# Reading the interface of a minibinder for an RsbRD N-terminal domain protein

The starting design is a 67-residue minibinder that lays two helices against its target, an RsbT co-antagonist protein RsbRD N-terminal domain-containing protein from Syntrophobacteraceae.

Target sequence: MAFEDQLSANRSKILKKWFQAIADTYSPETARFLKKEKDPFANPVGNSILEGIEGIYDALFEEIDAAKVSPFLDQVIRVRAVQEFKPSEALVFIFLLKEVIREALSESIDVFPEAFQRMEGKIDELALISFNIYMECREKLYQLRVDEIKNRTARLLQRADFIWETYLKEKEPQEDS

Starting design: SSQFIRTLEIFYILSEVFRVKIRKKGPGVTEEEKEKLVKIFVKIAKLFDPKIDKDEAEEVAKEIVNQ

The predicted pose of the binder on its target:
Amino acid sequence: MAFEDQLSANRSKILKKWFQAIADTYSPETARFLKKEKDPFANPVGNSILEGIEGIYDALFEEIDAAKVSPFLDQVIRVRAVQEFKPSEALVFIFLLKEVIREALSESIDVFPEAFQRMEGKIDELALISFNIYMECREKLYQLRVDEIKNRTARLLQRADFIWETYLKEKEPQEDS
Amino acid sequence: SSQFIRTLEIFYILSEVFRVKIRKKGPGVTEEEKEKLVKIFVKIAKLFDPKIDKDEAEEVAKEIVNQ
């Protein structure tokens, strides 16, 4: 049985282990919540991660197409980008897949080491794409910070303007104009 | 402050995640389901950052589920 057939046959097991590994990068309480419920309406964040890694996993069976895989990578990365993770910690989940596959398919890897090397190359390509997606996500969040600073500055200027107008009205004499 | 900005970042991302799930469910989202989603949103927001204000998270969640 070819390596890719083993990878497909073990999809559910590998995705379960991968999801658990991702959840375990969070605090114990958050990890427990993410693992507890997969229902999209009971755990939208956990479901978003699960749907994302399902799409990413399926991309390994084809040539990597950045436009096709990016929505799935974004689905996971955006949730990680708001954590207090360093960039490497936010993106490490891609490389956790290599270890999960190595542990799950060690015998198939021994028989088909070149197929495993090609799969690792695809995962490395996904990691490069993930860096671009992470940067796009941080740029959006950075723009949110810039917009909020502008909003606070506008509110301060509006308050100052109101105070100044009130001050001027108190000092202006009443006139027939 | 950095806490205010972090709160906005979390609200923005969680709102996007929840909006996607609501859209996939379609027009069949019940009022009971909306109430559950609000509670889950608040819970996740506070798991991401315990310093997040519960009432602010609840207000954001209510706006998202009622869009």

The binder's first helix runs from target Glu148 and Arg145, past Val82, to Pro44 and Phe41. Its second helix covers target Phe41, Ala42 and Phe33. All structures here are computed, and every verdict on binding comes from a predicted score for the interface, with nothing measured. Each candidate makes one replacement in the current lead, the best design so far.

## The middle of the first helix

Problem: Binder Ile13 rests against target Arg78, Val82 and Leu141. How does I13V, which shortens it by one carbon, fare?

Solution: The candidate ranks about level with the starting design, which remains the current lead. Val13 touches target Val79 and Val82, while binder Val29 loses contact with target Phe41. The gains and losses may roughly cancel.

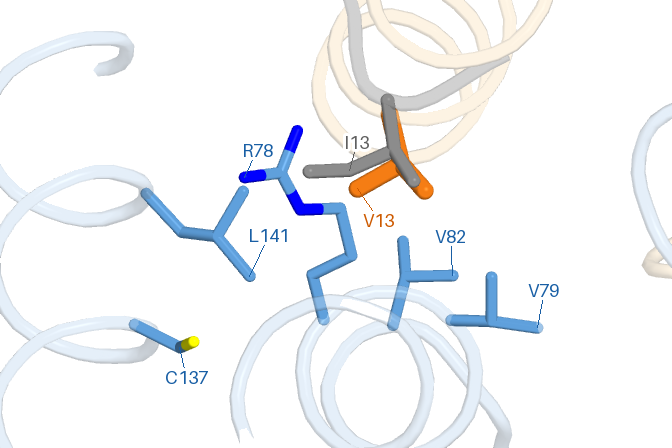
I13V is shown with the old side chain in gray, the new one in orange, and target residues including Arg78, Val79, Val82 and Leu141 in blue. Dashes in these pictures mark polar contacts in a single prediction; the description keeps to bonds found in a majority of the models.

Problem: Binder Tyr12 lies against target Leu144. What happens when Y12L trades its ring for a branched aliphatic group?

Solution: It ranks lower, so Tyr12 stays. The candidate cannot be placed reliably on the target, leaving its contacts unknown. Perhaps the broad ring covers target Leu144 in a way leucine cannot.

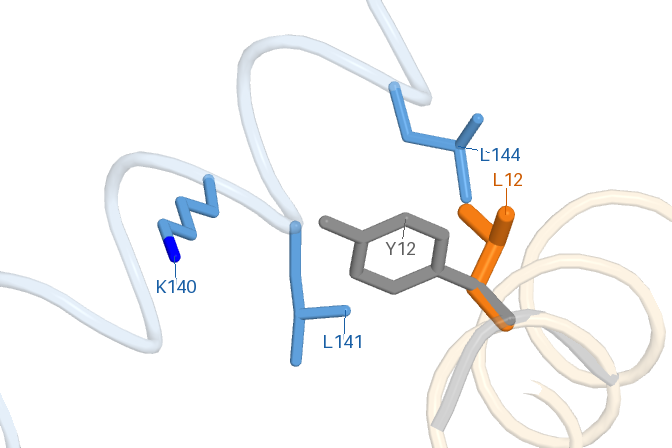
Y12L is laid onto the earlier design's pose, beside target Lys140, Leu141 and Leu144.

## The target's Phe41 loop and Val82 patch

Problem: Binder Lys21, on the first helix, touches target Pro44, Asn47 and Ser48, with a hydrogen bond to Asn47 and a salt bridge to Glu51. Where does K21F rank?

Solution: It ranks higher and becomes the current lead. Phe21 settles against target Pro40, Phe41 and Pro44, and binder Ile40 gains contact with target Phe33. Aromatic rings pair well with prolines and other aromatics, which probably outweighs the lost polar bonds.

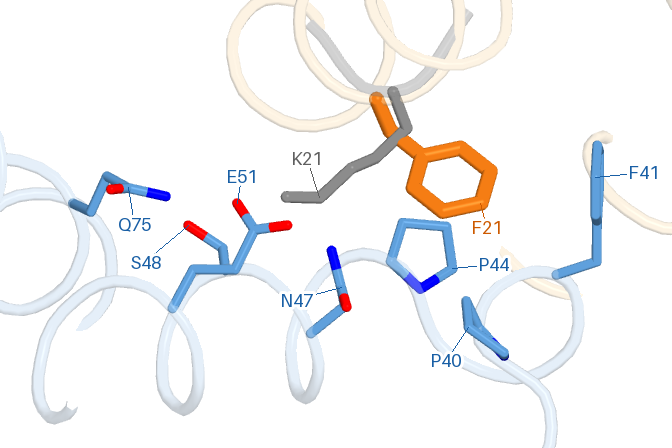
K21F is shown among target Pro40, Phe41, Pro44, Asn47 and Glu51.

Problem: Binder Ile13 still meets target Arg78, Val82 and Leu141. What does the bulkier replacement I13W do?

Solution: This candidate is far inferior by the score and is set aside. No trustworthy model of the complex emerges. A likely explanation is that tryptophan is too large for the space between these target residues.

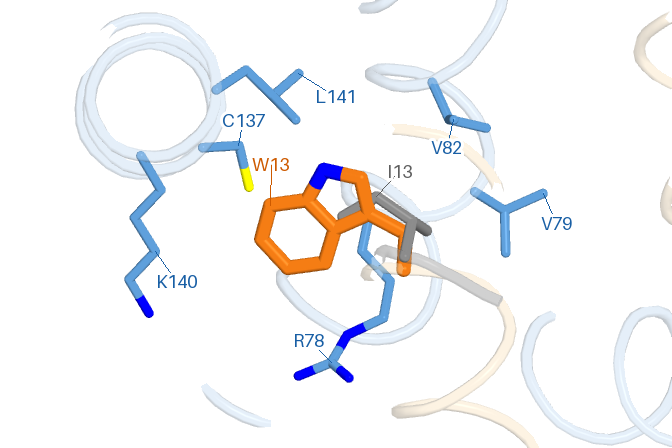
I13W appears with target Arg78, Val79, Val82 and Leu141.

Problem: Binder Glu33, on the second helix, leans on target Phe41. How does placing a ring here with E33F turn out?

Solution: It ranks far worse, and Glu33 is kept. The predicted arrangement is too uncertain for contacts to explain the drop, though a rigid ring might crowd the binder residues already around target Phe41.

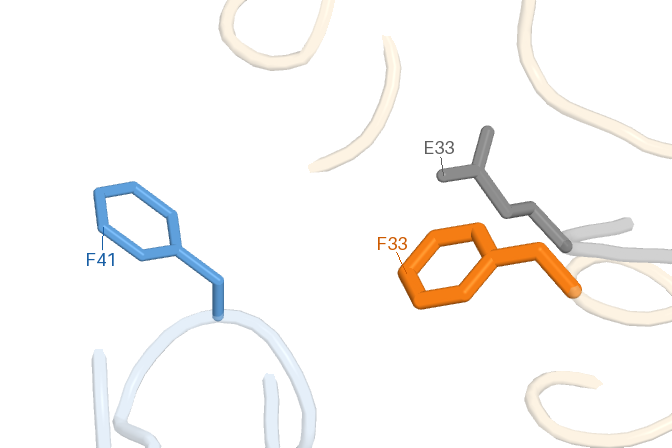
E33F is shown beside target Phe41.

Problem: The current lead carries Phe21, and its Ile13 contacts target Arg78, Val82 and Leu141. How does I13V compare in this setting?

Solution: Here it ranks better, and Val13 joins Phe21 in the current lead. Valine keeps target Arg78 and Val82 but leaves Leu141, and binder Glu9 loses a salt bridge to target Arg138. These losses do not explain the gain. Since the same replacement is neutral alongside Lys21, the smaller side chain may suit the way the helix sits with Phe21.

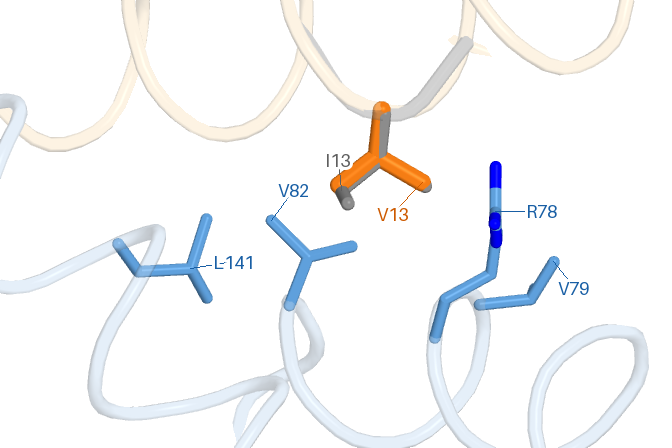
I13V is shown with target Arg78, Val79, Val82 and Leu141.

Problem: Binder Phe21 nestles against target Pro40, Phe41 and Pro44. What follows when F21R brings back a positive charge?

Solution: The candidate ranks far lower, so Phe21 stays. Arg21 reaches the same three target residues, adds Asn47 and forms a salt bridge with Glu51, while binder Ile40 loses target Phe33. The extra partners apparently cannot substitute for the fit of a nonpolar ring.

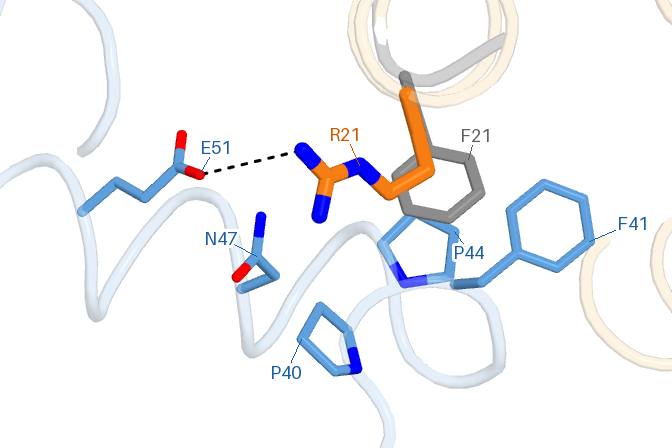
F21R appears among target Pro40, Phe41, Pro44, Asn47 and Glu51.

Problem: Binder Lys25, late in the first helix, touches target Phe41. Does removing its charge with K25Q matter?

Solution: The ranking hardly moves, and the current lead keeps Lys25. Gln25 also touches target Phe41, suggesting that this contact needs no charge. Elsewhere, binder Val13 gains target Val79, while binder Leu37 and Ile40 lose target Pro44 and Phe33, respectively.

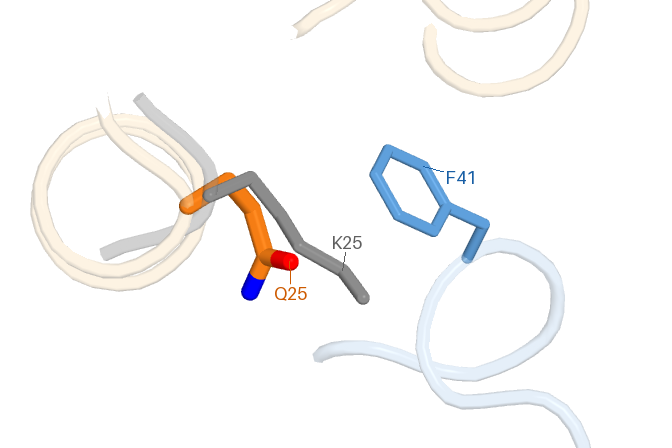
K25Q is shown next to target Phe41.

## The face of the second helix

Problem: Binder Ile40 presses against target Phe33 and Ala42. What comes of I40G, which removes the side chain?

Solution: The candidate is far superior by the score and becomes the current lead. Gly40 only grazes target Ala42. Binder Val13 gains target Val79 and binder Phe21 gains target Asn47, although binder Leu37 loses target Pro44. Glycine usually destabilizes a helix, but removing bulk here may let the binder seat itself better.

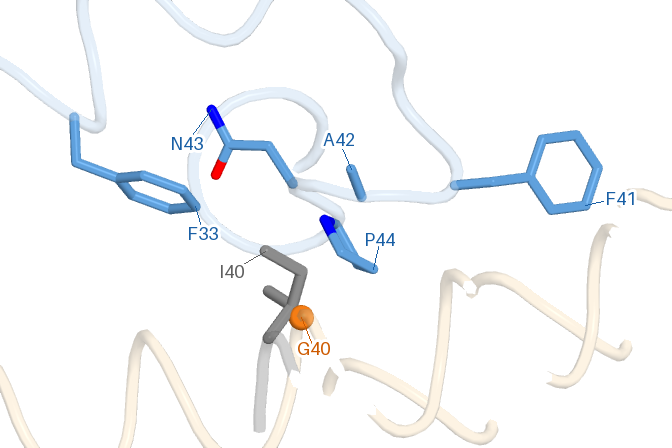
I40G is shown with target Phe33, Phe41, Ala42, Asn43 and Pro44.

Problem: Binder Glu33 still lies against target Phe41. How does reversing its charge with E33K rank?

Solution: It comes out about even and is not carried forward. Lys33 preserves the contact with target Phe41. Taken with E33F, this suggests that a flexible polar side chain matters more than the sign of its charge, though the two replacements are made in different leads.

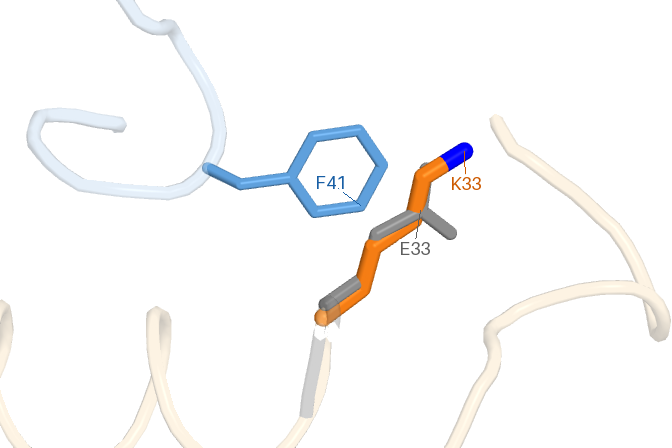
E33K appears beside target Phe41.

## Around the rim of the interface

Problem: Binder Ile5, early in the first helix, contacts target Arg145 and Glu148. What is the effect of shifting its branch point with I5L?

Solution: The score is much the same, so Ile5 remains. Leu5 keeps both partners, binder Phe4 picks up target Arg152, and binder Leu8 picks up target Leu144 and Glu148. Either isomer seems able to cover the carbon stems of the charged target residues.

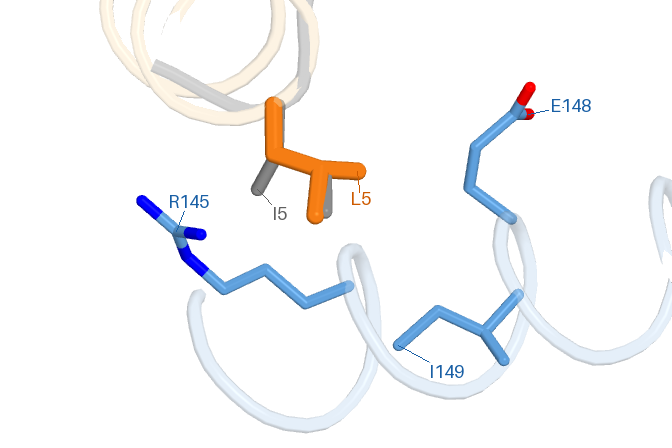
I5L is shown with target Arg145, Glu148 and Ile149.

Problem: With Gly40 in place, binder Phe21 touches target Pro40, Phe41, Pro44 and Asn47. How does F21R fare now?

Solution: It ranks worse, and Phe21 is retained. Arg21 meets target Pro40, Phe41 and Pro44 without a salt bridge, and binder Lys36 gains contact with target Asp39. As before, this cluster of target rings appears to prefer an aromatic partner to a charged one.

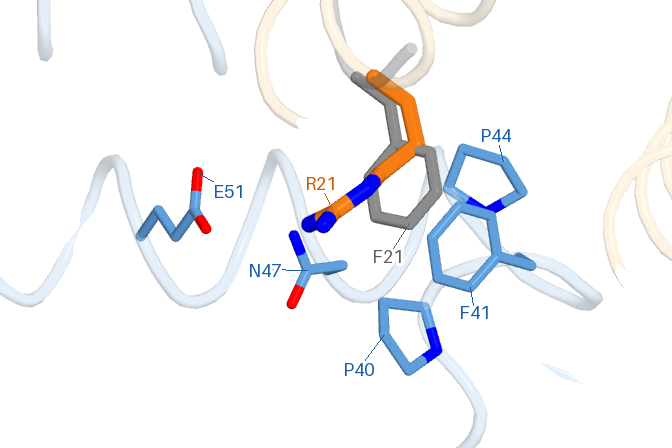
F21R is shown with target Pro40, Phe41, Pro44, Asn47 and Glu51.

Problem: Binder Leu47, on the second helix, sits against target Glu29, Thr30 and Phe33. What does L47R do beside that glutamate?

Solution: It ranks far lower, leaving Leu47 in place. Arg47 touches target Thr30 and Phe33 but makes no salt bridge to Glu29. Binder Ile5 also loses target Glu148, and binder Val13 loses target Val79. A charge in this hydrophobic contact may unsettle the wider interface.

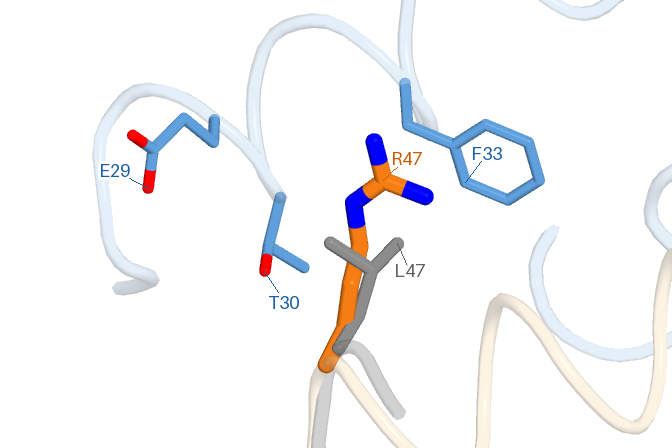
L47R appears alongside target Glu29, Thr30 and Phe33.

Problem: Binder Leu8, on the first helix, only brushes target Leu144. Where does the longer reach of L8Y put the candidate?

Solution: It ranks on a par with the current lead, which keeps Leu8. Tyr8 makes fuller contact with target Leu144, and binder Ile10 gains target Val82. Extra coverage may add little because binder Tyr12 already lies against that leucine.

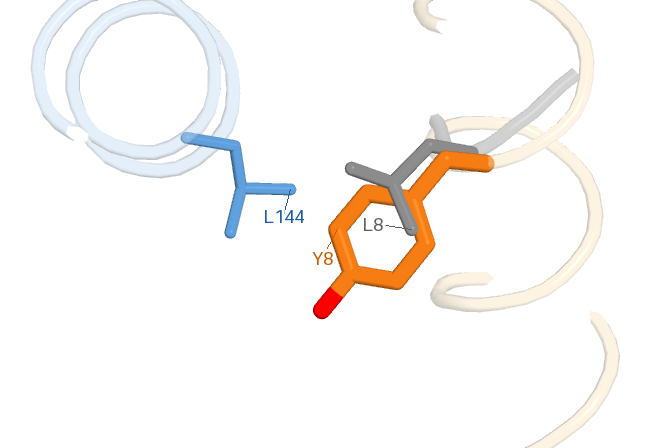
L8Y is shown next to target Leu144.

Problem: Binder Lys43, on the second helix, lies along target Phe33. How does the nonpolar replacement K43L compare?

Solution: There is no clear difference, and Lys43 stays. Leu43 touches the same target ring, so the carbon chain of lysine probably supplies enough nonpolar surface already.

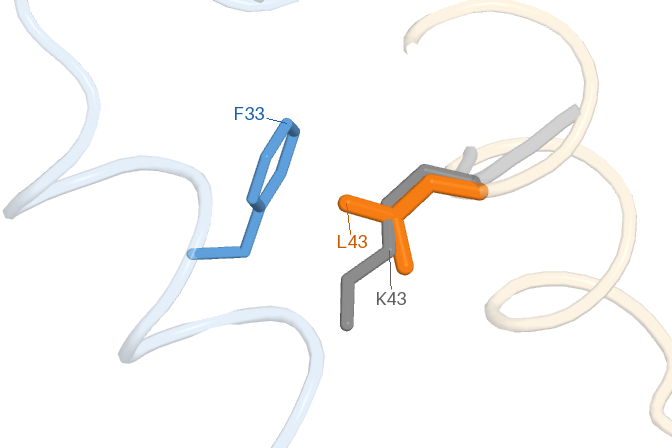
K43L appears beside target Phe33.

Problem: Binder Glu16, on the first helix, forms a salt bridge with target Arg78. What happens when E16D shortens it?

Solution: The ranking is essentially unchanged, and Glu16 is kept. Asp16 makes the same salt bridge, suggesting that the flexible target arginine can accommodate either length.

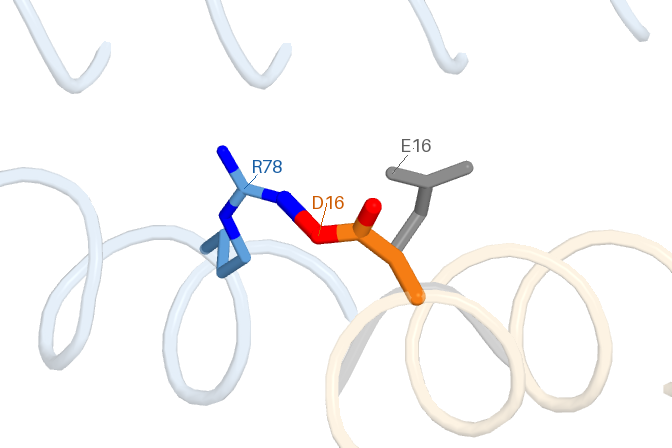
E16D is shown with target Arg78.

## What this target wants from a binder

The best design overall carries K21F, I13V and I40G. It ranks far higher than the start, and its interface is predicted with confidence.

Final design: SSQFIRTLEIFYVLSEVFRVFIRKKGPGVTEEEKEKLVKGFVKIAKLFDPKIDKDEAEEVAKEIVNQ

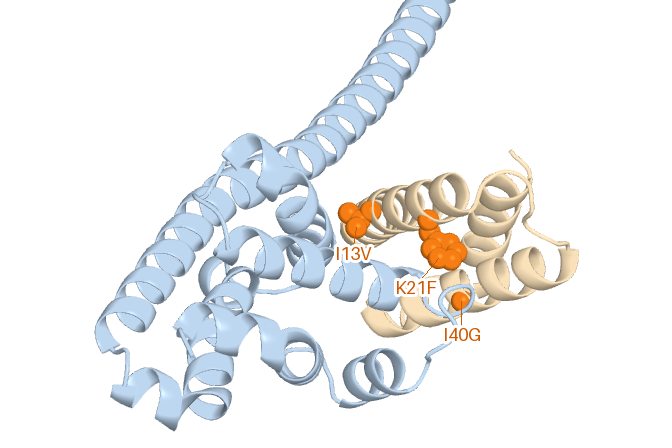
The whole final complex shows the target in pale blue and the binder in pale orange, with orange spheres marking the changes I13V, K21F and I40G.

The predictions favor an aromatic ring at binder position 21, facing target Pro40, Phe41 and Pro44. With that ring present, they favor a compact valine at binder position 13, against target Arg78, Val79 and Val82, and glycine over isoleucine at binder position 40, opposite target Ala42. Binder Tyr12 on target Leu144 and binder Leu47 on target Phe33 are also worth keeping.

In the model, binder Arg6, Glu9, Glu16, Lys24 and Lys36 surround these contacts with salt bridges, though no replacement directly tests removing those charges. Binder positions 5, 8, 16, 25 and 43 tolerate the replacements tried, and position 33 accepts glutamate or lysine.

The predictions disfavor tryptophan at binder position 13, phenylalanine at 33, leucine at 12, and a positive side chain at 21 or 47. On this surface, a side chain of suitable size and character appears to count for more than a longer list of contacts.